Student: The target is a helix-turn-helix transcriptional regulator from Bradyrhizobium.

Target sequence: MRYVIDKPFHSLFFYLPRSALDDIARQAGAPRIGELAYEPGIGHDDAVVRNLGASLVEALRRADEANQLFVDHMLHALTAHIAQTYGGLPRSAKPIRGGLAPWQLDRACDRLNADLAGKTPLRQIAAEFDLSVDHFSRAFRISTGLPPHRWLLRRRVKTAEQLMTIRDLPLSEVAKSAGFANQSHFTRVFSAMVGVSPGAWRRGVRGTSDSEA

Starting minibinder: MKIKVGLGNSSKEEIKKEIKKTIKELRKDGDSVYVIVLNSSGDPYPFEKVDDDEEMLDKILKVASS

Backbone model:
């Protein structure tokens, strides 16, 4: 019996070989794609991947020959989207309706990344584009899927993961270096966003079998 | 072009074995492989150049179970 997904789930794994990215770049007449522009283990709000993924999950549950052609075309569509969005292939310079222009978005993200502690008020960043803070926040959300304050929290968590991966820092120092006010706040935000505590996450990255409370 | 997809609906140990098997299959030609994990909300969590590294596999499984 074929079955449609009736419950939320279950992870989907895409296995994307380098050669598939090279094929997409070649077909587009573009230079070879270097590295994908992402940080491992941090979720991205990407409606295209989410919608394509949902369709793939349903098709995979049916497991018939007619769906294989559909699955193959969906995987190619996903690969093209990944290459364009994260791989540096040429993309439209036209802004998303109601969002920031590409140069505005790049500048805004640079400003937020340069000040993870958030000492620069968003009003000041918005003023660089002649926008009110409300207009900037709305446009930023349309362009990125997140309001600036949540986007900043995700960047702080991402920075903390990088610090914990390449350095042997106390968690209090990780928290400060990533822009959190203190370790308690860091632990709560990290756990909420990543699903495990910072200590447990670091033990998993370093290959220890012990869990930490 | 050999893009693969799989569902994570079994035990963590079986999922880990499937990831390793799929990576080995795709790497026969020396190809490096990205693994992109969609959690239950469908948001992508990309991982670059996944091979037999147990630390990377453990990170992937933590995301997949979140």
């Amino acid at each position: 019996m074929r079955y449609v997904i009736d419950k939320p789930f279950h992870s989907l794994f895409f296995y994307l070989p380098r050669s598939a990215l090279d094929d997409i770049a070649r077909q587009a007449g573009a230079p070879r794609i270097g590295e994908l522009a992402y940080e491992p283990g941090i979720g991205h709000d990407d409606a295209v991947v989410r919608n394509l993924g949902a369709s793939l999950v349903e098709a995979l549950r049916r497991a018939d020959e007619a769906n294989q052609l559909f699955v193959d075309h969906m995987l190619h569509a996903l690969t093209a989207h990944i290459a364009q969005t994260y791989g540096g292939l040429p993309r439209s310079a036209k802004p998303i309706r109601g969002g920031l222009a590409p140069w505005q978005l790049d500048r805004a993200c640079d400003r937020l990344n340069a000040d993870l502690a958030g000492k620069t008020p968003l009003r000041q960043i918005a003023a660089e584009f002649d926008l009110s803070v409300d207009h900037f926040s709305r446009a930023f959300r349309i362009s990125t899927g997140l309001p600036p304050h949540r986007w900043l929290l995700r960047r702080r968590v991402k920075t903390a993961e990088q610090l914990m991966t390449i350095r042997d820092l106390p968690l209090s120092e990780v928290a400060k270096s990533a822009g959190f006010a203190n370790q308690s706040h860091f632990t709560r935000v990290f756990s909420a966003m990543v699903g495990v505590s910072p200590g447990a996450w670091r033990r998993g990255v370093r290959g220890t079998s012990d869990s930490e409370a | 072009m050999k893009i693969k997809v799989g569902l994570g609906n079994s035990s963590k140990e079986e999922i880990k074995k499937e990831i390793k098997k799929t990576i080995k299959e795709l790497r026969k030609d020396g190809d490096s492989v990205y693994v992109i994990v969609l959690n239950s909300s469908g948001d992508p969590y990309p991982f670059e150049k996944v091979d037999d590294d147990e630390e990377m596999l453990d990170k992937i499984l933590k995301v997949a179970s979140s």

All structures and binding effects here are computed, not measured.

What happens if the binder's Leu7 goes to Ile and Ile23 to Val?

Tutor: That mutant underperforms the starting design in silico. Leu7, on the binder's first strand, rests against the target's Leu12, Val57 and Leu60, whereas Ile7 meets Ile5 and Phe9 instead. Val23 keeps its predecessor's contact with target Tyr15. Ile branches nearer the backbone and may fit Leu's site poorly, though both mutations could contribute.

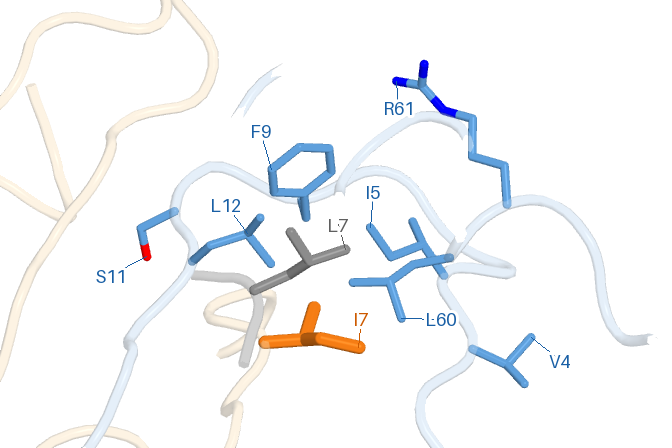
Leu7 to Ile near target Ile5, Phe9, Leu12 and Leu60, with the old side chain gray, the new one orange and target residues blue. The close-ups each come from a single predicted structure, whose polar contacts are dashed; the text follows the consensus of the predictions, so the two can differ.

Student: Back on the starting design, what about Ile3 to Pro with Pro44 to Leu?

Tutor: This scores far above it and becomes the best design so far. In the binder's opening loop, Pro3 keeps the target's Ala20 and Leu75 and exchanges Thr79 for Phe14. On the third strand, Leu44 retains the backbone hydrogen bond to target His44 and the contact with Val49, while trading Asp46 for Tyr86. Leucine's longer reach and freer backbone may suit that strand, but the gain belongs to the pair.

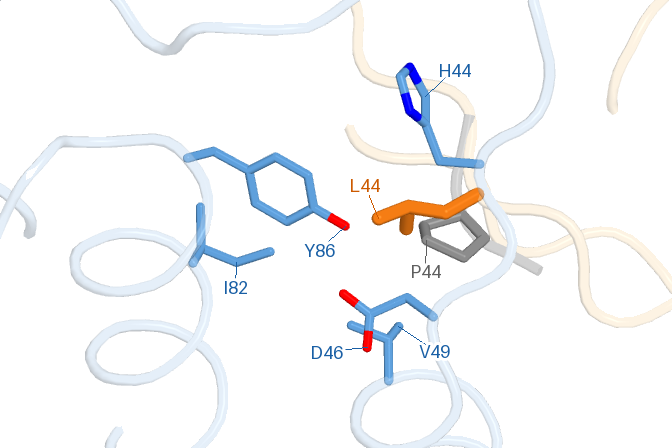
Pro44 to Leu among target His44, Asp46, Val49 and Tyr86.

Student: Keeping both, suppose Pro3 goes to Glu and Val35 to Glu.

Tutor: The mutant underperforms badly in silico. Glu3 leaves Pro3's partners and only grazes the target's Leu60 and Val71. Glu35, on the second strand, still touches target Tyr15, adding a hydrogen bond to it and a contact with Phe13. However, the binder shifts, and its Lys4 loses backbone pairing with Tyr15. Charges probably sit poorly on these nonpolar surfaces.

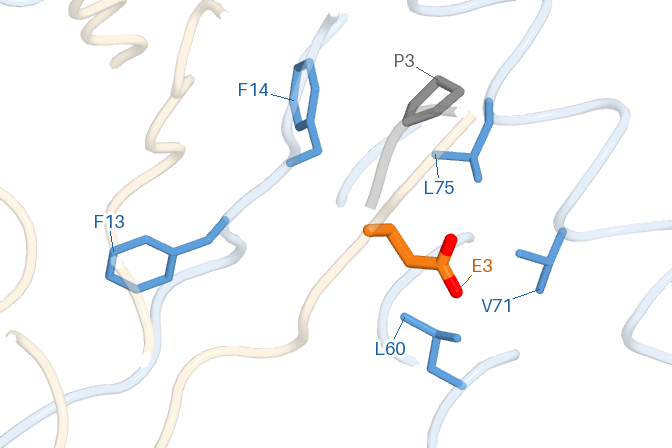
Pro3 to Glu, with the old binder overlaid on the new pose, near target Phe14, Leu60, Val71 and Leu75.

Student: And Ile36 to Leu with Pro46 to Phe?

Tutor: That outperforms the best design so far in silico, so both mutations carry forward. On the second strand, Leu36 holds on to the target's Phe14 and Ile82 but lets go of Leu16. On the third, Pro46 touched only target Tyr38, while Phe46 also reaches Leu36, His44 and Tyr86, though binder Leu44 gives up Tyr86. A ring filling this largely aromatic patch is a plausible explanation, but neither mutation appears alone.

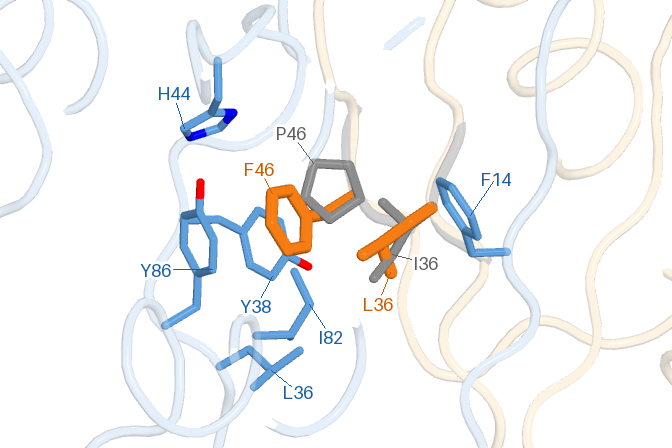
Ile36 to Leu and Pro46 to Phe, old binder overlaid, with target Phe14, Leu36, Tyr38, His44, Ile82 and Tyr86.

Student: From that new design, how does Leu7 to Ser with Asn39 to Tyr fare?

Tutor: It scores far below. Ser7 loses the target's Val57 and Leu60 and merely brushes the strand around Leu12. Tyr39 gains target Phe9, where Asn39 made only glancing contacts with His10 and Ser11. Both replacements of Leu7 give up the same hydrophobic site, which suggests that filling it matters.

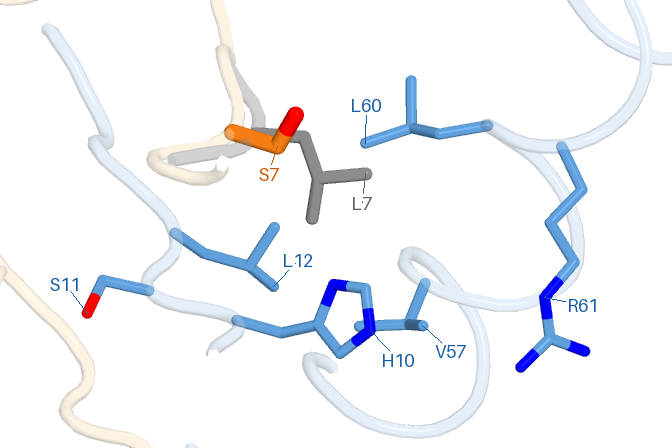
Leu7 to Ser beside target Leu12, Val57 and Leu60.

Student: What about Ser10 to Ala and Tyr45 to Trp?

Tutor: The predicted result is about level, so neither is kept. Binder loop position 10 has no lasting target contact either way. Trp45, on the third strand, lies over the target's Gly41, Ile42 and Gly43 just as Tyr45 does, so the larger ring finds no new partner.

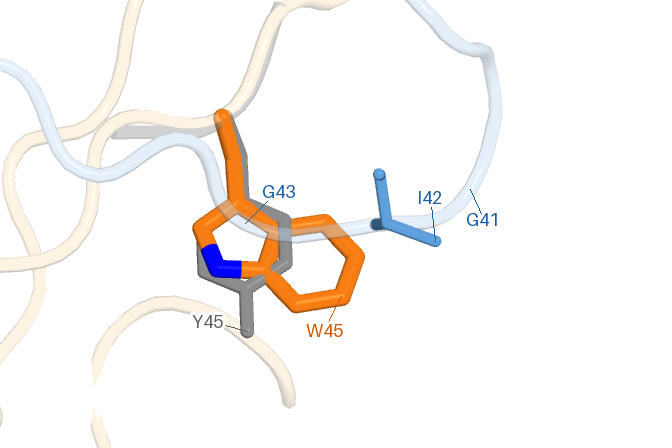
Tyr45 to Trp over target Gly41, Ile42 and Gly43.

Student: Next, Thr22 to Tyr and Leu36 to Glu?

Tutor: This one underperforms the best design so far in silico. Position 22, on the binder's first helix, touches target Tyr15 with either residue. Glu36 keeps the backbone bond and contact with target Phe14 but swaps Ile82 for Leu16. Stripping water from a carboxylate in such oily surroundings is probably costly, though Tyr22 may also crowd its neighbors.

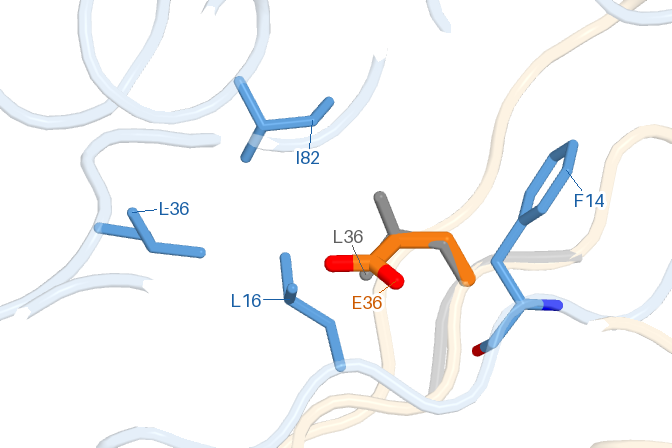
Leu36 to Glu, old binder overlaid, near target Phe14, Leu16 and Ile82.

Student: How about Met1 to Leu with Tyr34 to Val?

Tutor: It scores about the same. Leu1 stays against target Pro17 but loses a backbone hydrogen bond to Ser19. On the second strand, Val34 drops tyrosine's hydrogen bonds to the target's Arg18 and Leu36 and its contact with Leu21, while preserving backbone pairing with Leu16. A new salt bridge from binder Glu48 to Arg18 may compensate.

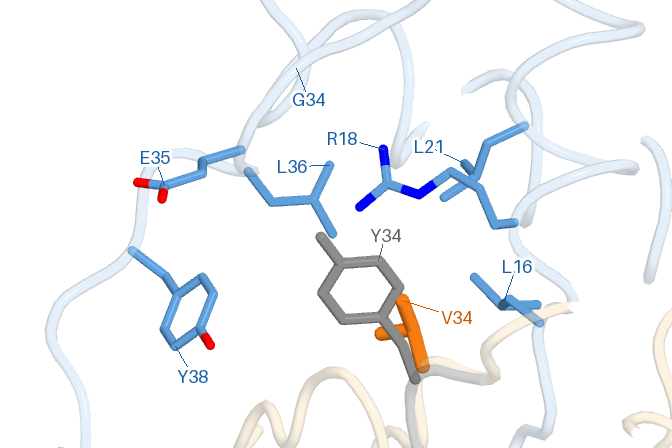
Tyr34 to Val among target Leu16, Arg18, Leu21 and Leu36.

Student: And Lys2 to His with Val37 to His?

Tutor: The mutant scores below the best design so far. Binder position 2 just skims target Pro17 in both forms. His37, on the second strand, keeps valine's contact with target Phe13 and adds Ser11, but binder Ala64 loses Phe13. A bigger, more polar ring may disturb the packing there.

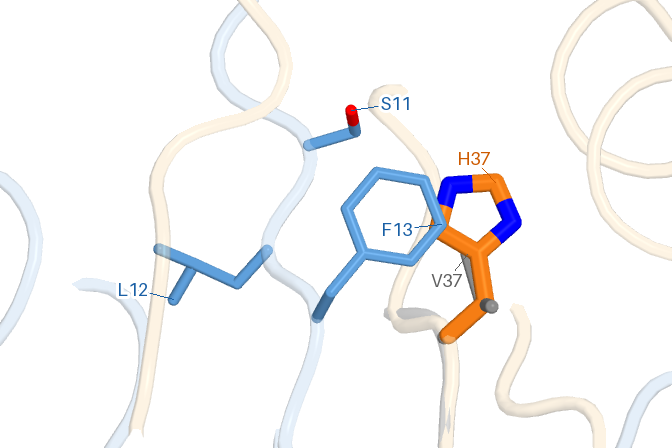
Val37 to His beside target Ser11, Leu12 and Phe13.

Student: What do Thr22 to Val and Ala64 to Ser do?

Tutor: They leave the prediction essentially unchanged. Val22 is shaped like threonine and still meets target Tyr15. Ser64, on the second helix, stays against target Phe13 but loses alanine's backbone hydrogen bond to Ser11, which therefore seems dispensable.

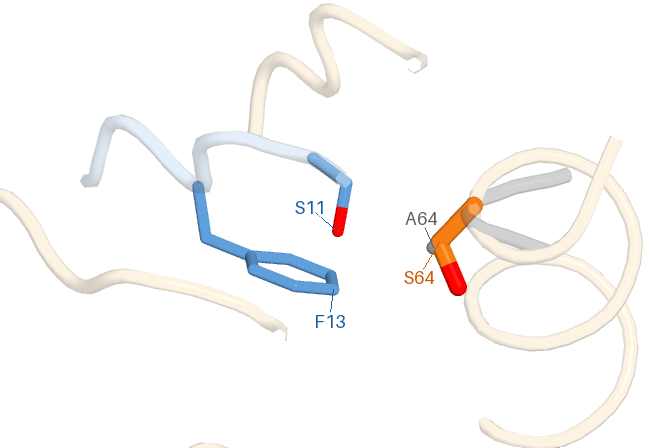
Ala64 to Ser next to target Ser11 and Phe13.

Student: Suppose Gly6 goes to Ser and Tyr34 to Phe.

Tutor: It is a tie in silico. Ser6 maintains the first strand's backbone pairing with target Phe13 and adds a hydrogen bond to Tyr15. Phe34 still lies against the target's Leu21 and Leu36 and now leans on Arg18, but lacks tyrosine's side-chain hydrogen bonds. Along with the Val34 mutant, this suggests the hydroxyl is optional.

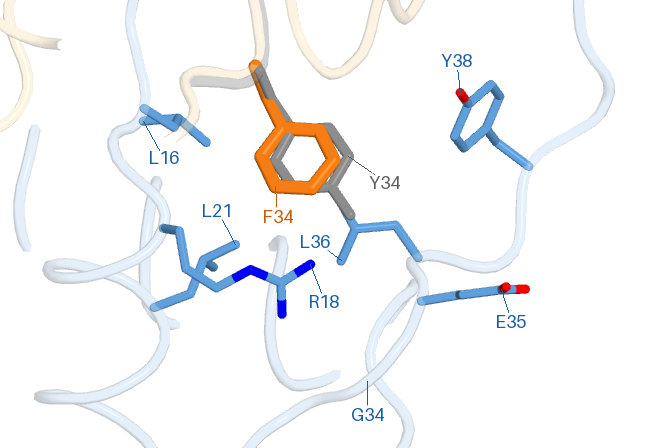
Tyr34 to Phe among target Leu16, Arg18, Leu21 and Leu36.

Student: What about Ser40 to Arg and Glu55 to Val?

Tutor: This scores level with the best design so far. Arg40, in a binder loop, settles against target His10, which serine only brushed. Position 55, on the second helix, has no persistent target contact with either residue. Both appear peripheral.

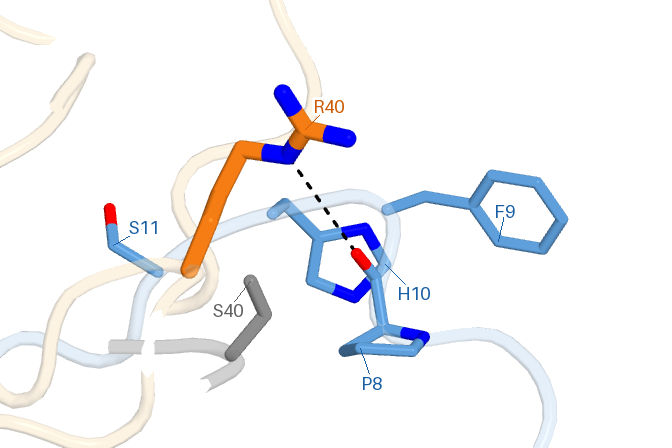
Ser40 to Arg near target Phe9, His10 and Ser11.

Student: And Ile19 to Leu with Leu38 to Ile?

Tutor: The prediction hardly moves. Leu19, on the first helix, covers the target's Phe13 and Tyr15 as isoleucine does. Ile38, on the second strand, loses target Arg50 but keeps Val49 and Leu12, including the backbone bond to Leu12. Similar hydrophobic side chains seem interchangeable at these sites.

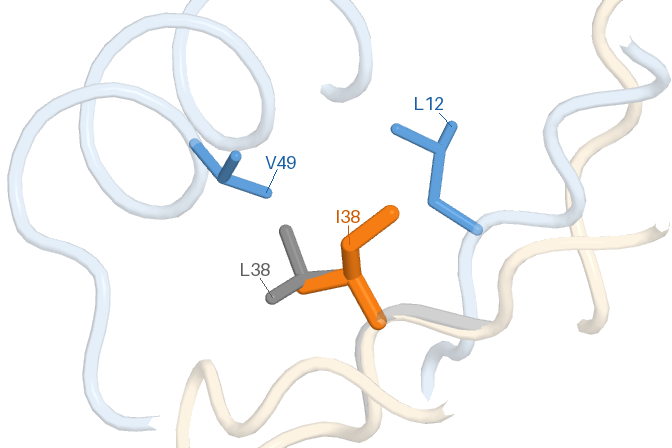
Leu38 to Ile, old binder overlaid, with target Leu12 and Val49.

Student: How does Gly6 to Asp with Glu48 to Gln turn out?

Tutor: It underperforms in silico. Asp6 loses glycine's backbone pairing with target Phe13, and binder Lys4 loses its pairing with Tyr15. Gln48, on the third strand, keeps a hydrogen bond to target Tyr38 and adds one to Glu35. Since serine is tolerated at position 6, aspartate's charge or extra bulk may be what loosens the first strand.

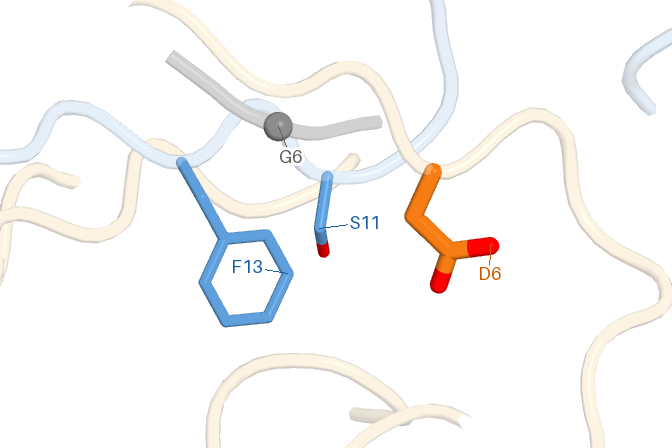
Gly6 to Asp, old binder overlaid, near target Ser11 and Phe13.

Student: What about Pro3 to Met and Ser40 to Leu?

Tutor: The mutant scores on a par with the best design so far. There, Pro3 touches only target Leu75, while Met3 also reaches Phe14, Leu16 and Leu78. Leu40 lies along the target's Phe9, His10 and Ser11, which serine grazed. The added packing brings no net gain, perhaps because other contacts slip, including binder Ile23 with target Tyr15.

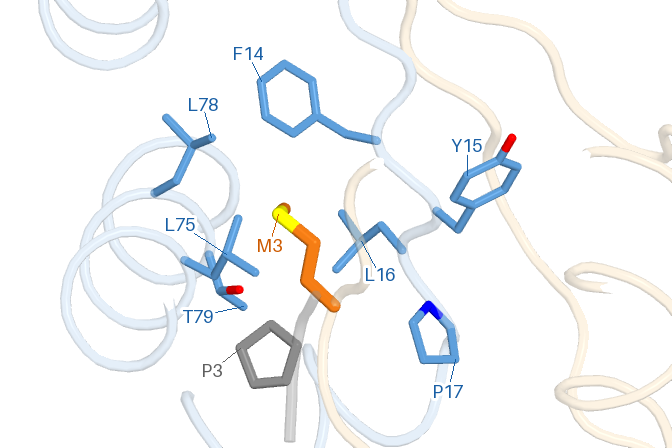
Pro3 to Met among target Phe14, Leu16, Leu75 and Leu78.

Student: And Ile19 to Ala with Ile23 to Glu?

Tutor: That scores far below. Both isoleucines extend from the binder's first helix to target Tyr15, and Ile19 also covers Phe13. Ala19 scarcely reaches Tyr15, and Glu23 makes no stable contact. The rings probably lose their hydrophobic cover, and the binder's own core may suffer too.

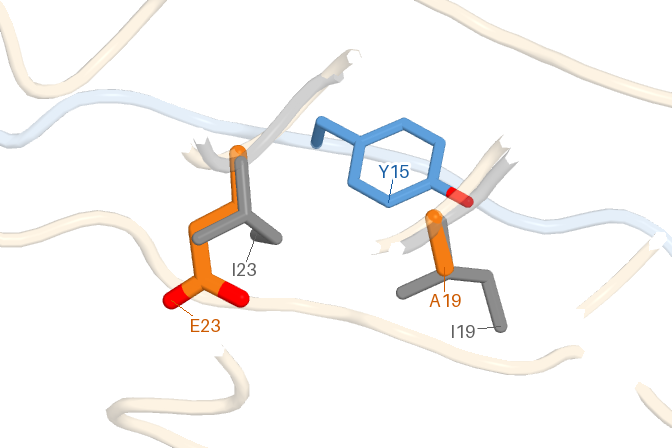
Ile19 to Ala and Ile23 to Glu, old binder overlaid, beside target Tyr15.

Student: Suppose Pro3 goes to Tyr and Leu38 to Phe.

Tutor: In silico, it underperforms by a wide margin. Tyr3 keeps target Leu75, adds Phe14, Ala20, His76 and Thr79, and hydrogen-bonds to His76. Phe38 retains its backbone bond to target Leu12 but no longer nestles against that side chain, and binder Met1 and Val5 lose contacts too. The contacts don't readily explain so large a drop, although either ring may be too bulky.

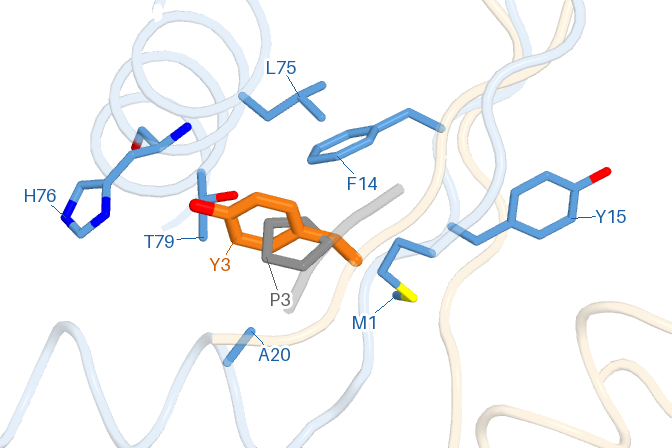
Pro3 to Tyr among target Phe14, Ala20, Leu75, His76 and Thr79.

Student: What about Ser40 to Thr and Lys59 to Val?

Tutor: It scores about even. Thr40 meets the target's Lys7 and His10, where serine made only light contacts. Val59, on the second helix, brushes target Thr165, while lysine had no regular partner. Like Arg and Leu at position 40, Thr adds contact without evident benefit.

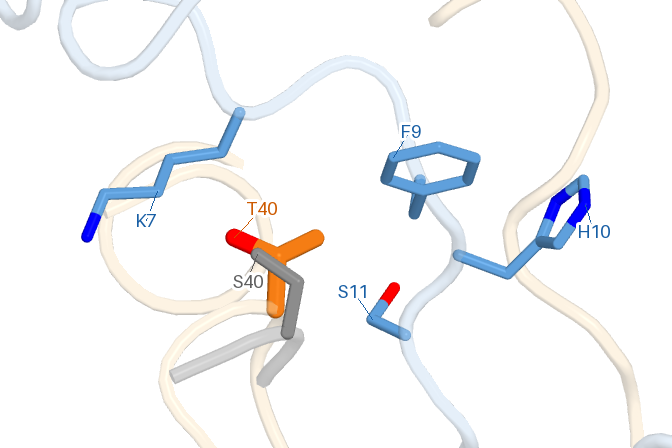
Ser40 to Thr, old binder overlaid, near target Lys7, Phe9 and His10.

Student: Which design is best overall, then?

Tutor: The one carrying Ile3 to Pro, Ile36 to Leu, Pro44 to Leu and Pro46 to Phe. It scores far above the start, and its interface is predicted with confidence.

Its sequence: MKPKVGLGNSSKEEIKKEIKKTIKELRKDGDSVYVLVLNSSGDLYFFEKVDDDEEMLDKILKVASS

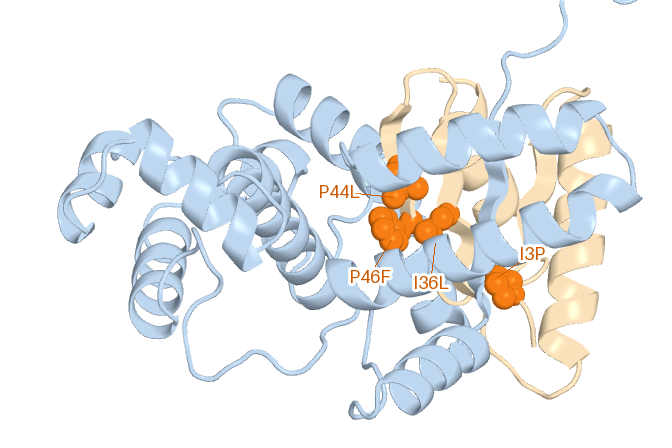
The whole final complex, with the target pale blue, the binder pale orange and the side chains that differ from the start as orange spheres.

Student: So what does this target want from a binder?

Tutor: The predictions favor backbone pairing along both edges of the target's strand from Ser11 to Leu16, supplied by binder positions 4, 6 and 8 on one side and 34, 36 and 38 on the other. Position 6 suits a small, uncharged residue, Gly or Ser.

Around that framework, they favor fitted hydrophobic side chains: Leu7 against the target's Leu12, Val57 and Leu60, Leu36 against Phe14 and Ile82, and Leu or Ile at 38 against Leu12 and Val49. The target's Phe13 and Tyr15 are best covered by aliphatic residues at binder positions 19, 23, 35 and 37. On the third strand, the favored design sets Leu44 against target Val49 and Phe46 among Tyr38, His44 and Tyr86. Position 3 accepts Pro or Met, while 34 and 40 tolerate variety.

The mutations all come in pairs, so individual blame is uncertain. Still, the predictions argue against acidic residues at binder positions 3, 6, 23, 35 and 36, shrinking 7 or 19, Ile at 7, His at 37, and large rings at 3 and 38 together.